User: The target is 1,4-dihydroxy-2-naphthoyl-CoA hydrolase from Prochlorococcus marinus: MLNSLLPADWLYLERIVRFGETDSAGVIHFYQLLRWCHESWEESLERYGLKAADVFPNILNKEKQPLVALPIIHCEADFWKPLQTGDHISIELLPKKISAGSFQVTFKFKRGDNYVAQALIQHQAINSQTRSCCELSTKINSWLAESLCID

The starting design is a 72-residue minibinder: GYPYRLTVKGWNEAGEAREVTLEGEMTDEELLNMRAFIEERAAEAEDRLGAPINSFELVPDLLSEPARAARQ

In silico complex, binder last:
Amino acid sequence: MLNSLLPADWLYLERIVRFGETDSAGVIHFYQLLRWCHESWEESLERYGLKAADVFPNILNKEKQPLVALPIIHCEADFWKPLQTGDHISIELLPKKISAGSFQVTFKFKRGDNYVAQALIQHQAINSQTRSCCELSTKINSWLAESLCID
Amino acid sequence: GYPYRLTVKGWNEAGEAREVTLEGEMTDEELLNMRAFIEERAAEAEDRLGAPINSFELVPDLLSEPARAARQ
Repeated sequence: MLNSLLPADWLYLERIVRFGETDSAGVIHFYQLLRWCHESWEESLERYGLKAADVFPNILNKEKQPLVALPIIHCEADFWKPLQTGDHISIELLPKKISAGSFQVTFKFKRGDNYVAQALIQHQAINSQTRSCCELSTKINSWLAESLCID
Repeated sequence: GYPYRLTVKGWNEAGEAREVTLEGEMTDEELLNMRAFIEERAAEAEDRLGAPINSFELVPDLLSEPARAARQ
């Protein structure tokens, strides 16, 4: 039997800075870090076993929307070192439930043993049709609960 | 729409702190798909800052007082 997944399997990700993500000086555009954060969260959910269609809207198929949407209610980032094409970056995700209807993810970016950036994104669950606040889905709650077993 | 504020900060070549704040409103579609919205606004803010960015913060207001009152 294959072993079950461990939290590190969906909370530690790696990327290589691509040329198309950099400016004329060869340094990553700051907004690419935001893309990386969201992509890393998407990847974490997929590795955990959730499908993107169950969490995110499909702009090309507007007939199918998730019942619970997760708009961002706060995000921030700090950058300590520039990132250049070819850099190997590890990304650690630290999800934390804030309330019955909200959670945050902290993203720590390292090159080797050195932290180069950090970001935080906070999400609020809303009913996608009424747009009222609601509780997090069972699937997101499971991901959050399983992500806290590192202690 | 839904009001938002995006602030970016950085340092120019002279070592002076620079800050840009963008304000506006998000559409219903943007609220449900904020990744693209955030990337576009962040790119605009980077252009206006004219310096490398060291930090940023985005604060949308999802629940205006009239909308919350109507639901309660």

How does it sit?

Model: Its third strand pairs with the target's strand at Cys75, Ala77 and Phe79. Its second helix lies against target Phe30, Tyr31 and Leu34, and its first forms salt bridges with target Lys62 and Arg131. All structures and binding effects here are model predictions, not experimental findings. Each variant edits the template, the best binder so far.

User: True or false: Leu58→Glu + Leu63→Ala weakens binding.

Model: True, predicted binding is far weaker. Leu58 pairs with and rests against target Cys75, while Leu63 only grazes target Cys133. The variant cannot be placed reliably, perhaps because burying glutamate's charge is costly.

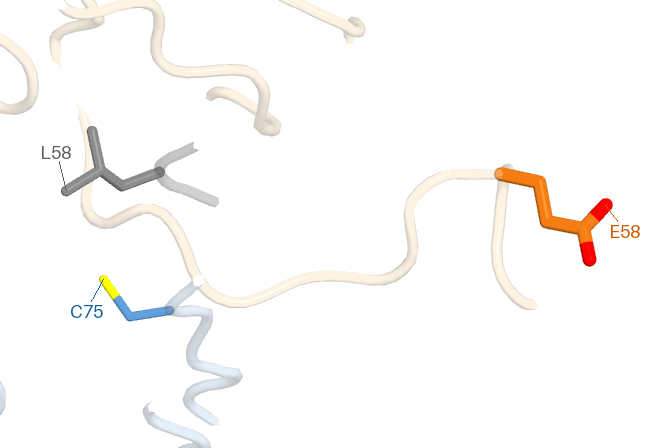
Leu58→Glu by target Cys75, overlaid on the template's pose, with the old side chain gray, the new orange and target residues blue. These views use one predicted model apiece and draw its polar contacts as dashes; only those that persist from model to model count as bonds in the text.

User: Does Leu58→Trp + Arg71→Leu enhance affinity over the template?

Model: No, predicted affinity is comparable. Trp58 keeps the Cys75 pairing and also reaches target His74, so a larger hydrophobic group seems to fit. Binder position 71 makes no lasting contact either way.

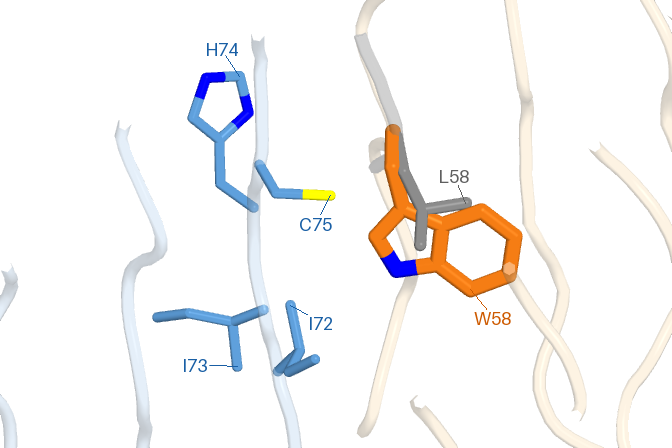
Leu58→Trp beside target Ile72 through Cys75.

User: Evaluate Ile53→Thr + Glu57→Ser: better, worse or equivalent?

Model: A worse binder, as modelled. Thr53 gives up isoleucine's contact with target Phe30, and Ser57 hardly reaches target His74, which glutamate lies against. Reduced packing may outweigh removing a negative charge near target Glu76.

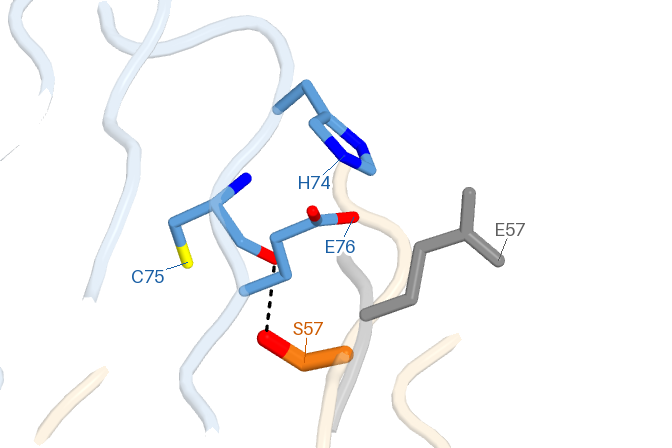
Glu57→Ser beside target His74, Cys75 and Glu76.

User: With Ala42→Leu + Val59→Thr, is binding tightened or loosened?

Model: Seemingly neither, in the prediction. Thr59 gains a hydrogen bond to target His74, while Leu42 keeps target Tyr31 but loses Phe30. These may offset each other.

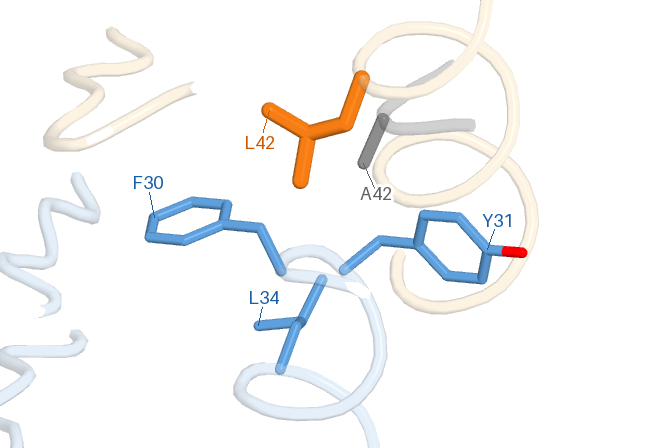
Ala42→Leu beside target Phe30, Tyr31 and Leu34.

User: True or false: Glu29→Ala + Phe56→Tyr + Leu63→Thr weakens binding.

Model: False; computed binding barely shifts. Ala29 drops the salt bridge to target Lys62, and Thr63 leaves Cys133. Tyr56 loses target Leu34 but retains Phe30 and the Ala77 pairing, so the lost contacts look dispensable.

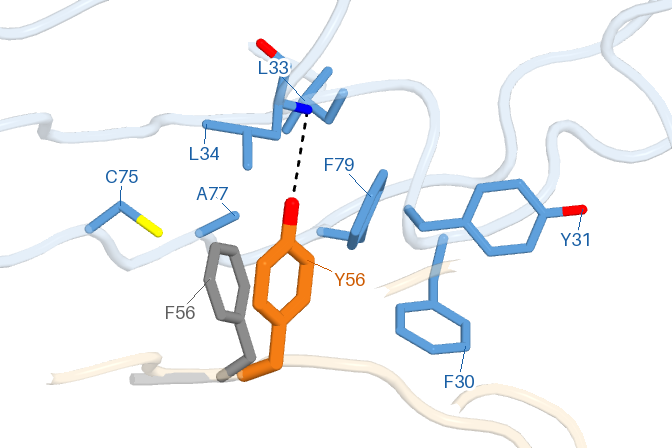
Phe56→Tyr among target Phe30, Leu34, Ala77 and Phe79.

User: Does Lys9→Arg + Pro60→Phe enhance affinity?

Model: Yes, predicted affinity is greatly enhanced, and this becomes the template. Pro60 only leans on target Ile73, whereas Phe60 forms a backbone hydrogen bond with it. Proline lacks an amide hydrogen, so replacing it plausibly extends the strand pairing. Position 9 stays off the interface, though its effect is not isolated.

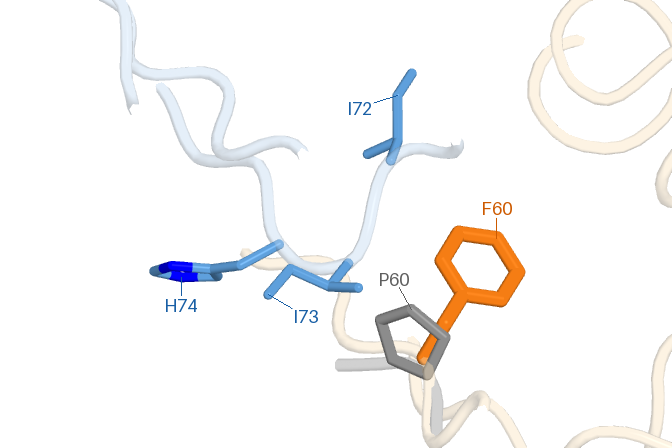
Pro60→Phe beside target Ile72, Ile73 and His74.

User: Evaluate Val8→Leu + Arg35→Thr.

Model: A far worse binder, by prediction. Leu8 still meets target Phe30. Thr35 trades a salt bridge with target Glu42 for contact with target Tyr31 and Arg35, and its helix loses contacts with target His29 and Pro71. Threonine, a poor helix former, may unsettle that helix.

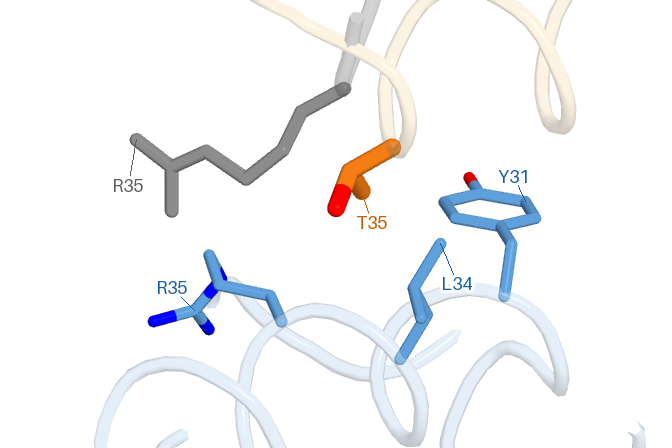
Arg35→Thr near target Tyr31, Leu34 and Arg35, with the old binder overlaid on the new pose.

User: With Asp28→Glu + Arg35→Glu + Glu57→Lys, is binding tightened or loosened?

Model: Loosened, by the look of the prediction. Glu28 preserves the salt bridge to target Arg131, and Lys57 loses a hydrogen bond to target His74. Glu35 bonds to target His38 but puts a negative charge near target Glu42, a likely cost.

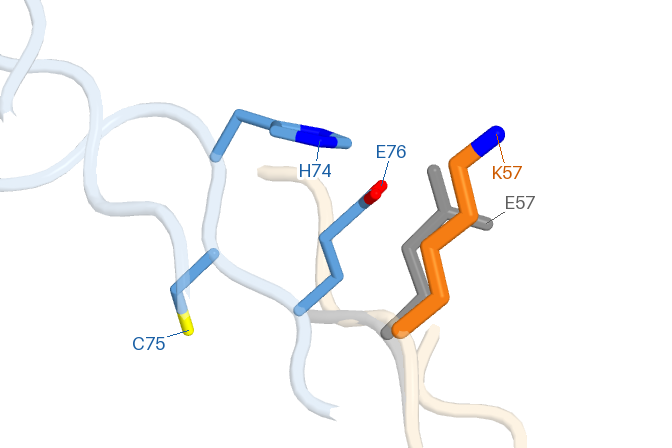
Glu57→Lys beside target His74, Cys75 and Glu76.

User: True or false: Asn54→Met + Leu58→Thr weakens binding.

Model: True, it is predicted to weaken. Both positions keep their pairing, with target Phe79 and Cys75 respectively, so the contacts explain little. Position 58 may prefer a larger, less polar side chain.

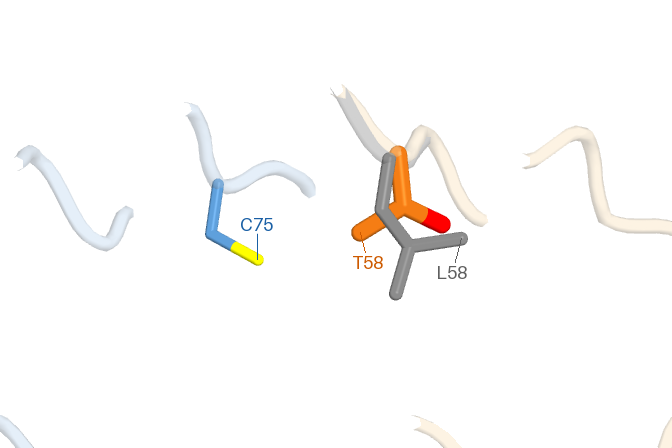
Leu58→Thr beside target Cys75.

User: Does Leu31→Met + Glu46→Arg enhance affinity?

Model: No, predicted affinity is diminished. Position 31 moves from target Arg131 to Pro71. Glu46 hydrogen-bonds to target His29 and lies against Phe30, whereas Arg46 only skims them, possibly leaving that aromatic patch poorly covered.

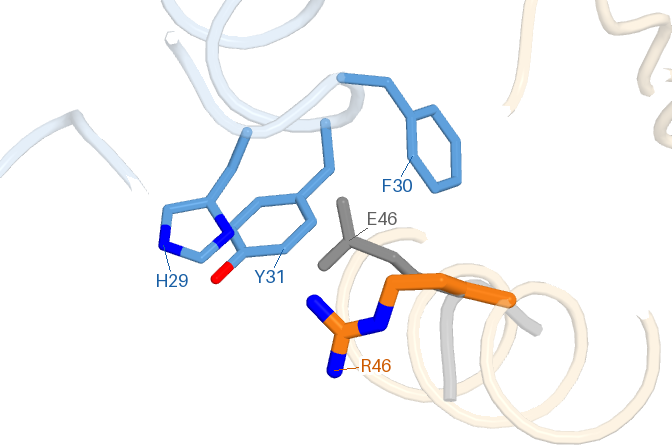
Glu46→Arg near target His29, Phe30 and Tyr31.

User: Evaluate Glu46→Ile + Phe60→Trp.

Model: Equivalent, as modelled, though the binder shifts. Ile46 loses the His29 bond but covers target Phe30 and Tyr31, and Trp60 pairs with target Cys75 instead of Ile73. Packing may substitute for the lost bond.

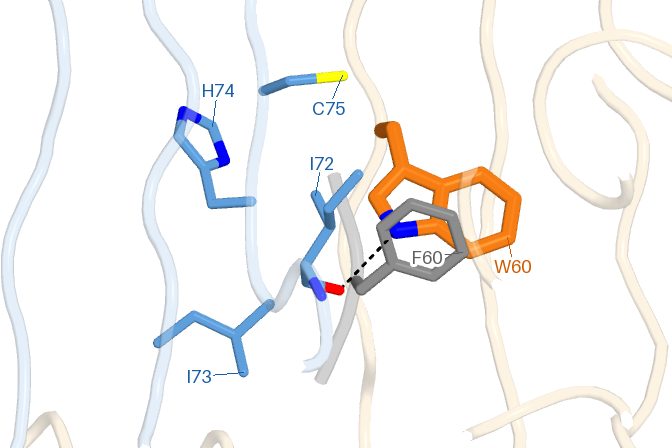
Phe60→Trp along target Ile72 through Cys75, with the old binder overlaid on the new pose.

User: With Arg35→Gln + Ser55→Arg, is binding tightened or loosened?

Model: Tightened, according to the prediction, making this the template. Gln35 gives up the Glu42 salt bridge and settles against target His38, while position 55 moves from target Asp78 to Trp80. The binder slides, so that its Phe56 pairs with target Phe79 and its Phe60 with Cys75. The gain may come from this whole new fit.

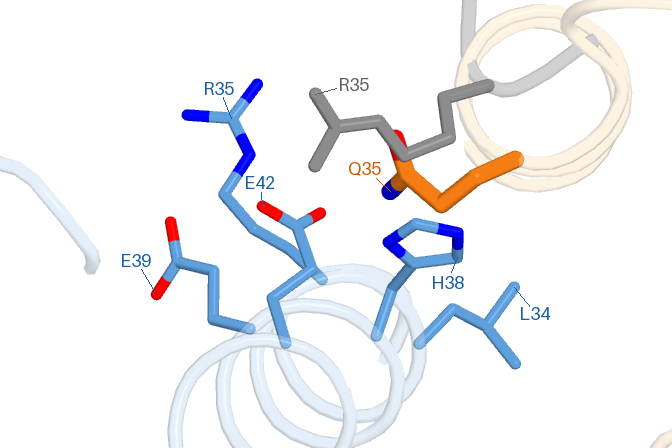
Arg35→Gln near target Leu34, Arg35, His38 and Glu42.

User: True or false: Val8→Ile + Ala43→Met + Ala70→Glu weakens binding.

Model: False; predicted binding hardly changes, although the pose moves. Ile8 and Met43 maintain contact with target Phe30 and Tyr31 respectively, apparently suiting those rings. Glu70 loses only a faint touch on target Thr130.

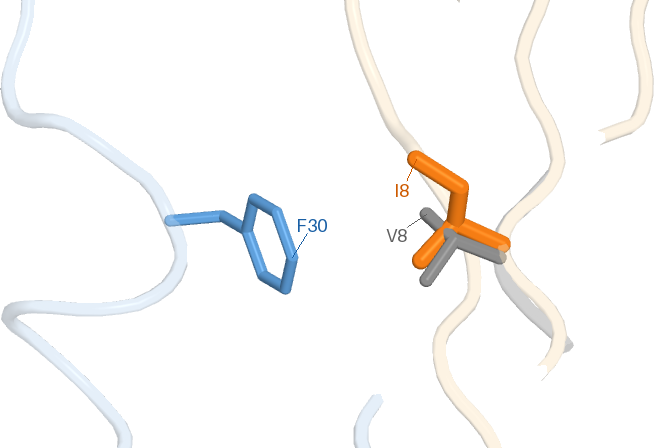
Val8→Ile beside target Phe30.

User: Does Ala43→Tyr + Phe56→Lys + Glu57→Leu enhance affinity?

Model: No, computed affinity is comparable. Tyr43 stays on target Tyr31. Lys56 loses side-chain contact with target Phe79 but keeps the backbone pairing. Leu57 removes a like charge beside target Asp78, which now forms a salt bridge with binder Arg55, perhaps compensating.

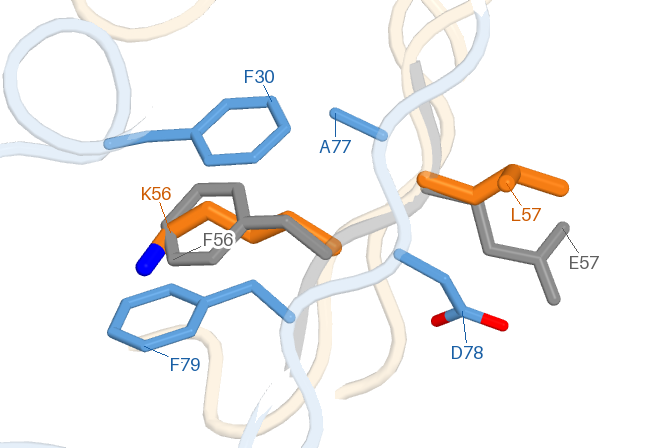
Phe56→Lys + Glu57→Leu near target Phe30, Ala77, Asp78 and Phe79.

User: Evaluate Val8→Arg + Leu31→Ser.

Model: A far worse binder, as predicted. Ser31 abandons leucine's contact with target Pro71. Arg8 still meets target Phe30, but binder Glu46 loses its hold there. Either edit could be responsible, since both put polar groups at hydrophobic contacts.

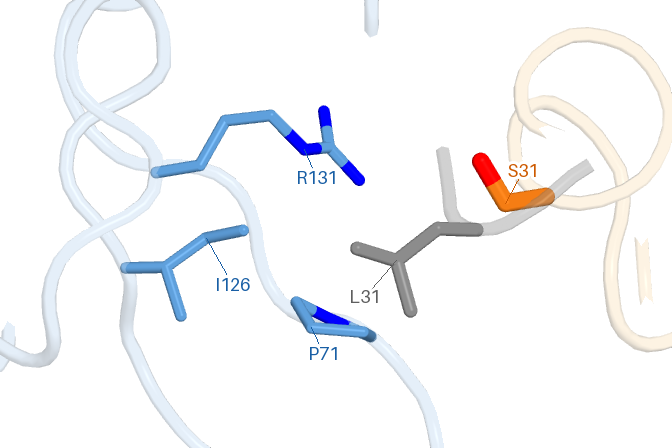
Leu31→Ser near target Pro71, Ile126 and Arg131.

User: With Leu31→Ile + Phe60→Tyr + Leu62→Ile, is binding tightened or loosened?

Model: Greatly loosened, in the model. Ile31 scarcely reaches target Pro71. The binder shifts, with Tyr60 pairing with target Ile73 rather than Cys75, and Ile62 touching Ile73 without its former backbone bond. These conservative swaps seem to upset the strand alignment together.

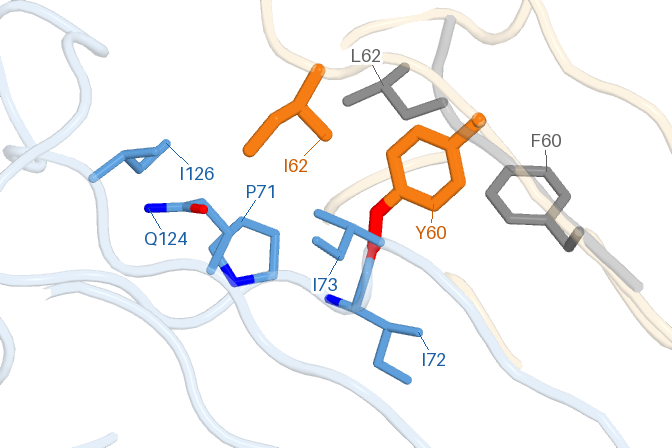
Phe60→Tyr + Leu62→Ile near target Pro71, Ile72 and Ile73, with the old binder overlaid on the new pose.

User: True or false: Gln35→Ala + Glu46→His + Glu57→Gln weakens binding.

Model: False; modelled binding stays about level. Ala35 still touches target His38. His46 sheds glutamate's hydrogen bonds but covers target Phe30 and Tyr31, while Gln57 replaces a like-charge approach to target Asp78 with a hydrogen bond, possibly balancing the loss.

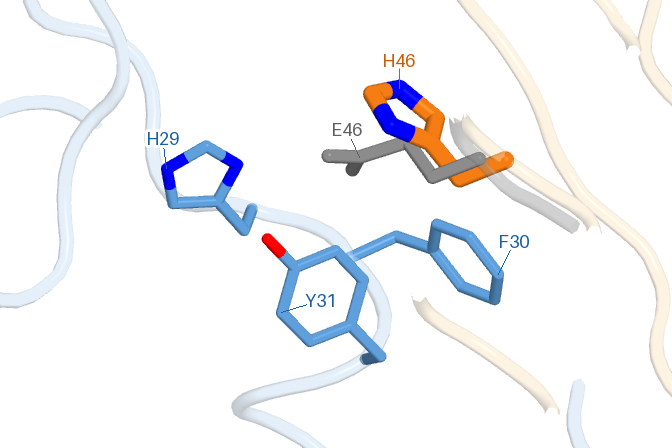
Glu46→His beside target His29, Phe30 and Tyr31.

User: Does Met26→Ala + Phe56→Tyr + Pro66→Leu enhance affinity?

Model: Yes, predicted affinity is enhanced, and these edits are kept. Position 26 stays off the interface, and Tyr56 preserves the contacts with target Phe30 and Phe79. Leu66 reaches target Gln124 as well as proline's partner, Ile126, and the binder's first helix gains contacts with target Arg131. That added packing may explain the gain, though no edit is isolated.

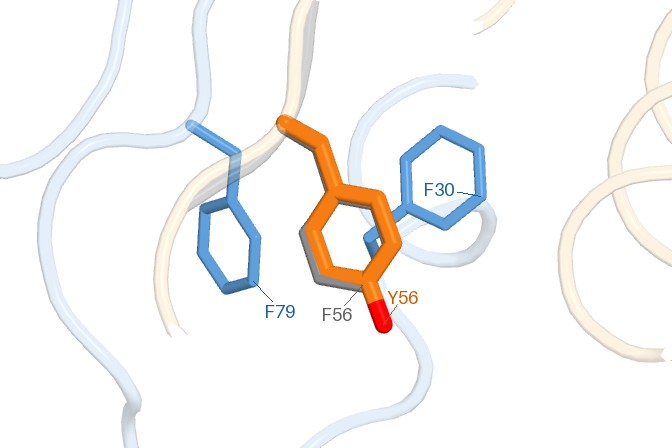
Phe56→Tyr beside target Phe30 and Phe79.

User: Which design is best overall?

Model: That last variant, predicted to bind far better than the start. It carries Lys9→Arg + Met26→Ala + Arg35→Gln + Ser55→Arg + Phe56→Tyr + Pro60→Phe + Pro66→Leu.

Its sequence is: GYPYRLTVRGWNEAGEAREVTLEGEATDEELLNMQAFIEERAAEAEDRLGAPINRYELVFDLLSELARAARQ

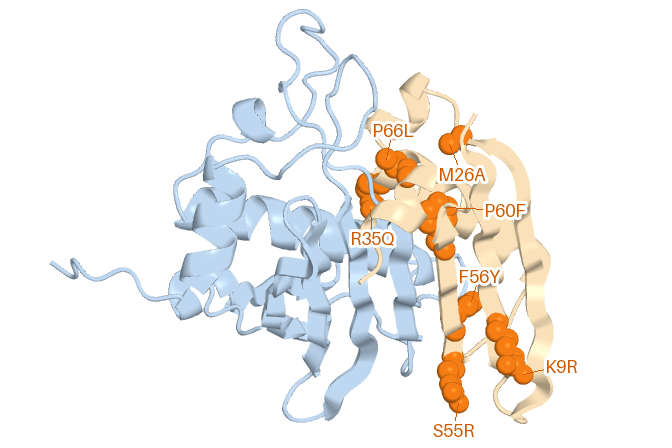
The final complex, with the target pale blue, the binder pale orange and side chains changed from the start as orange spheres.

User: What does this target want from a binder?

Model: The predictions favor a strand paired along target Ile73 to Phe79 through binder positions 56, 58, 60 and 62. They favor a large hydrophobic residue at 58, phenylalanine or tryptophan rather than proline at 60, and leucine at 62. Position 56 is more forgiving, with tyrosine in the best design.

Around that strand, they favor covering target Phe30 and Tyr31 with valine or isoleucine at binder position 8 and glutamate, isoleucine or histidine at 46. Leucines at 31 and 66 suit target Pro71 and Ile126, and glutamine or alanine at 35 suits target His38. The salt bridges to target Lys62 and Glu42 appear optional.

They disfavor variants with glutamate or threonine at 35 or 58, arginine at 8 or 46, or replacements for binder Leu31. Each of those comes with other edits, so the individual blame remains an inference.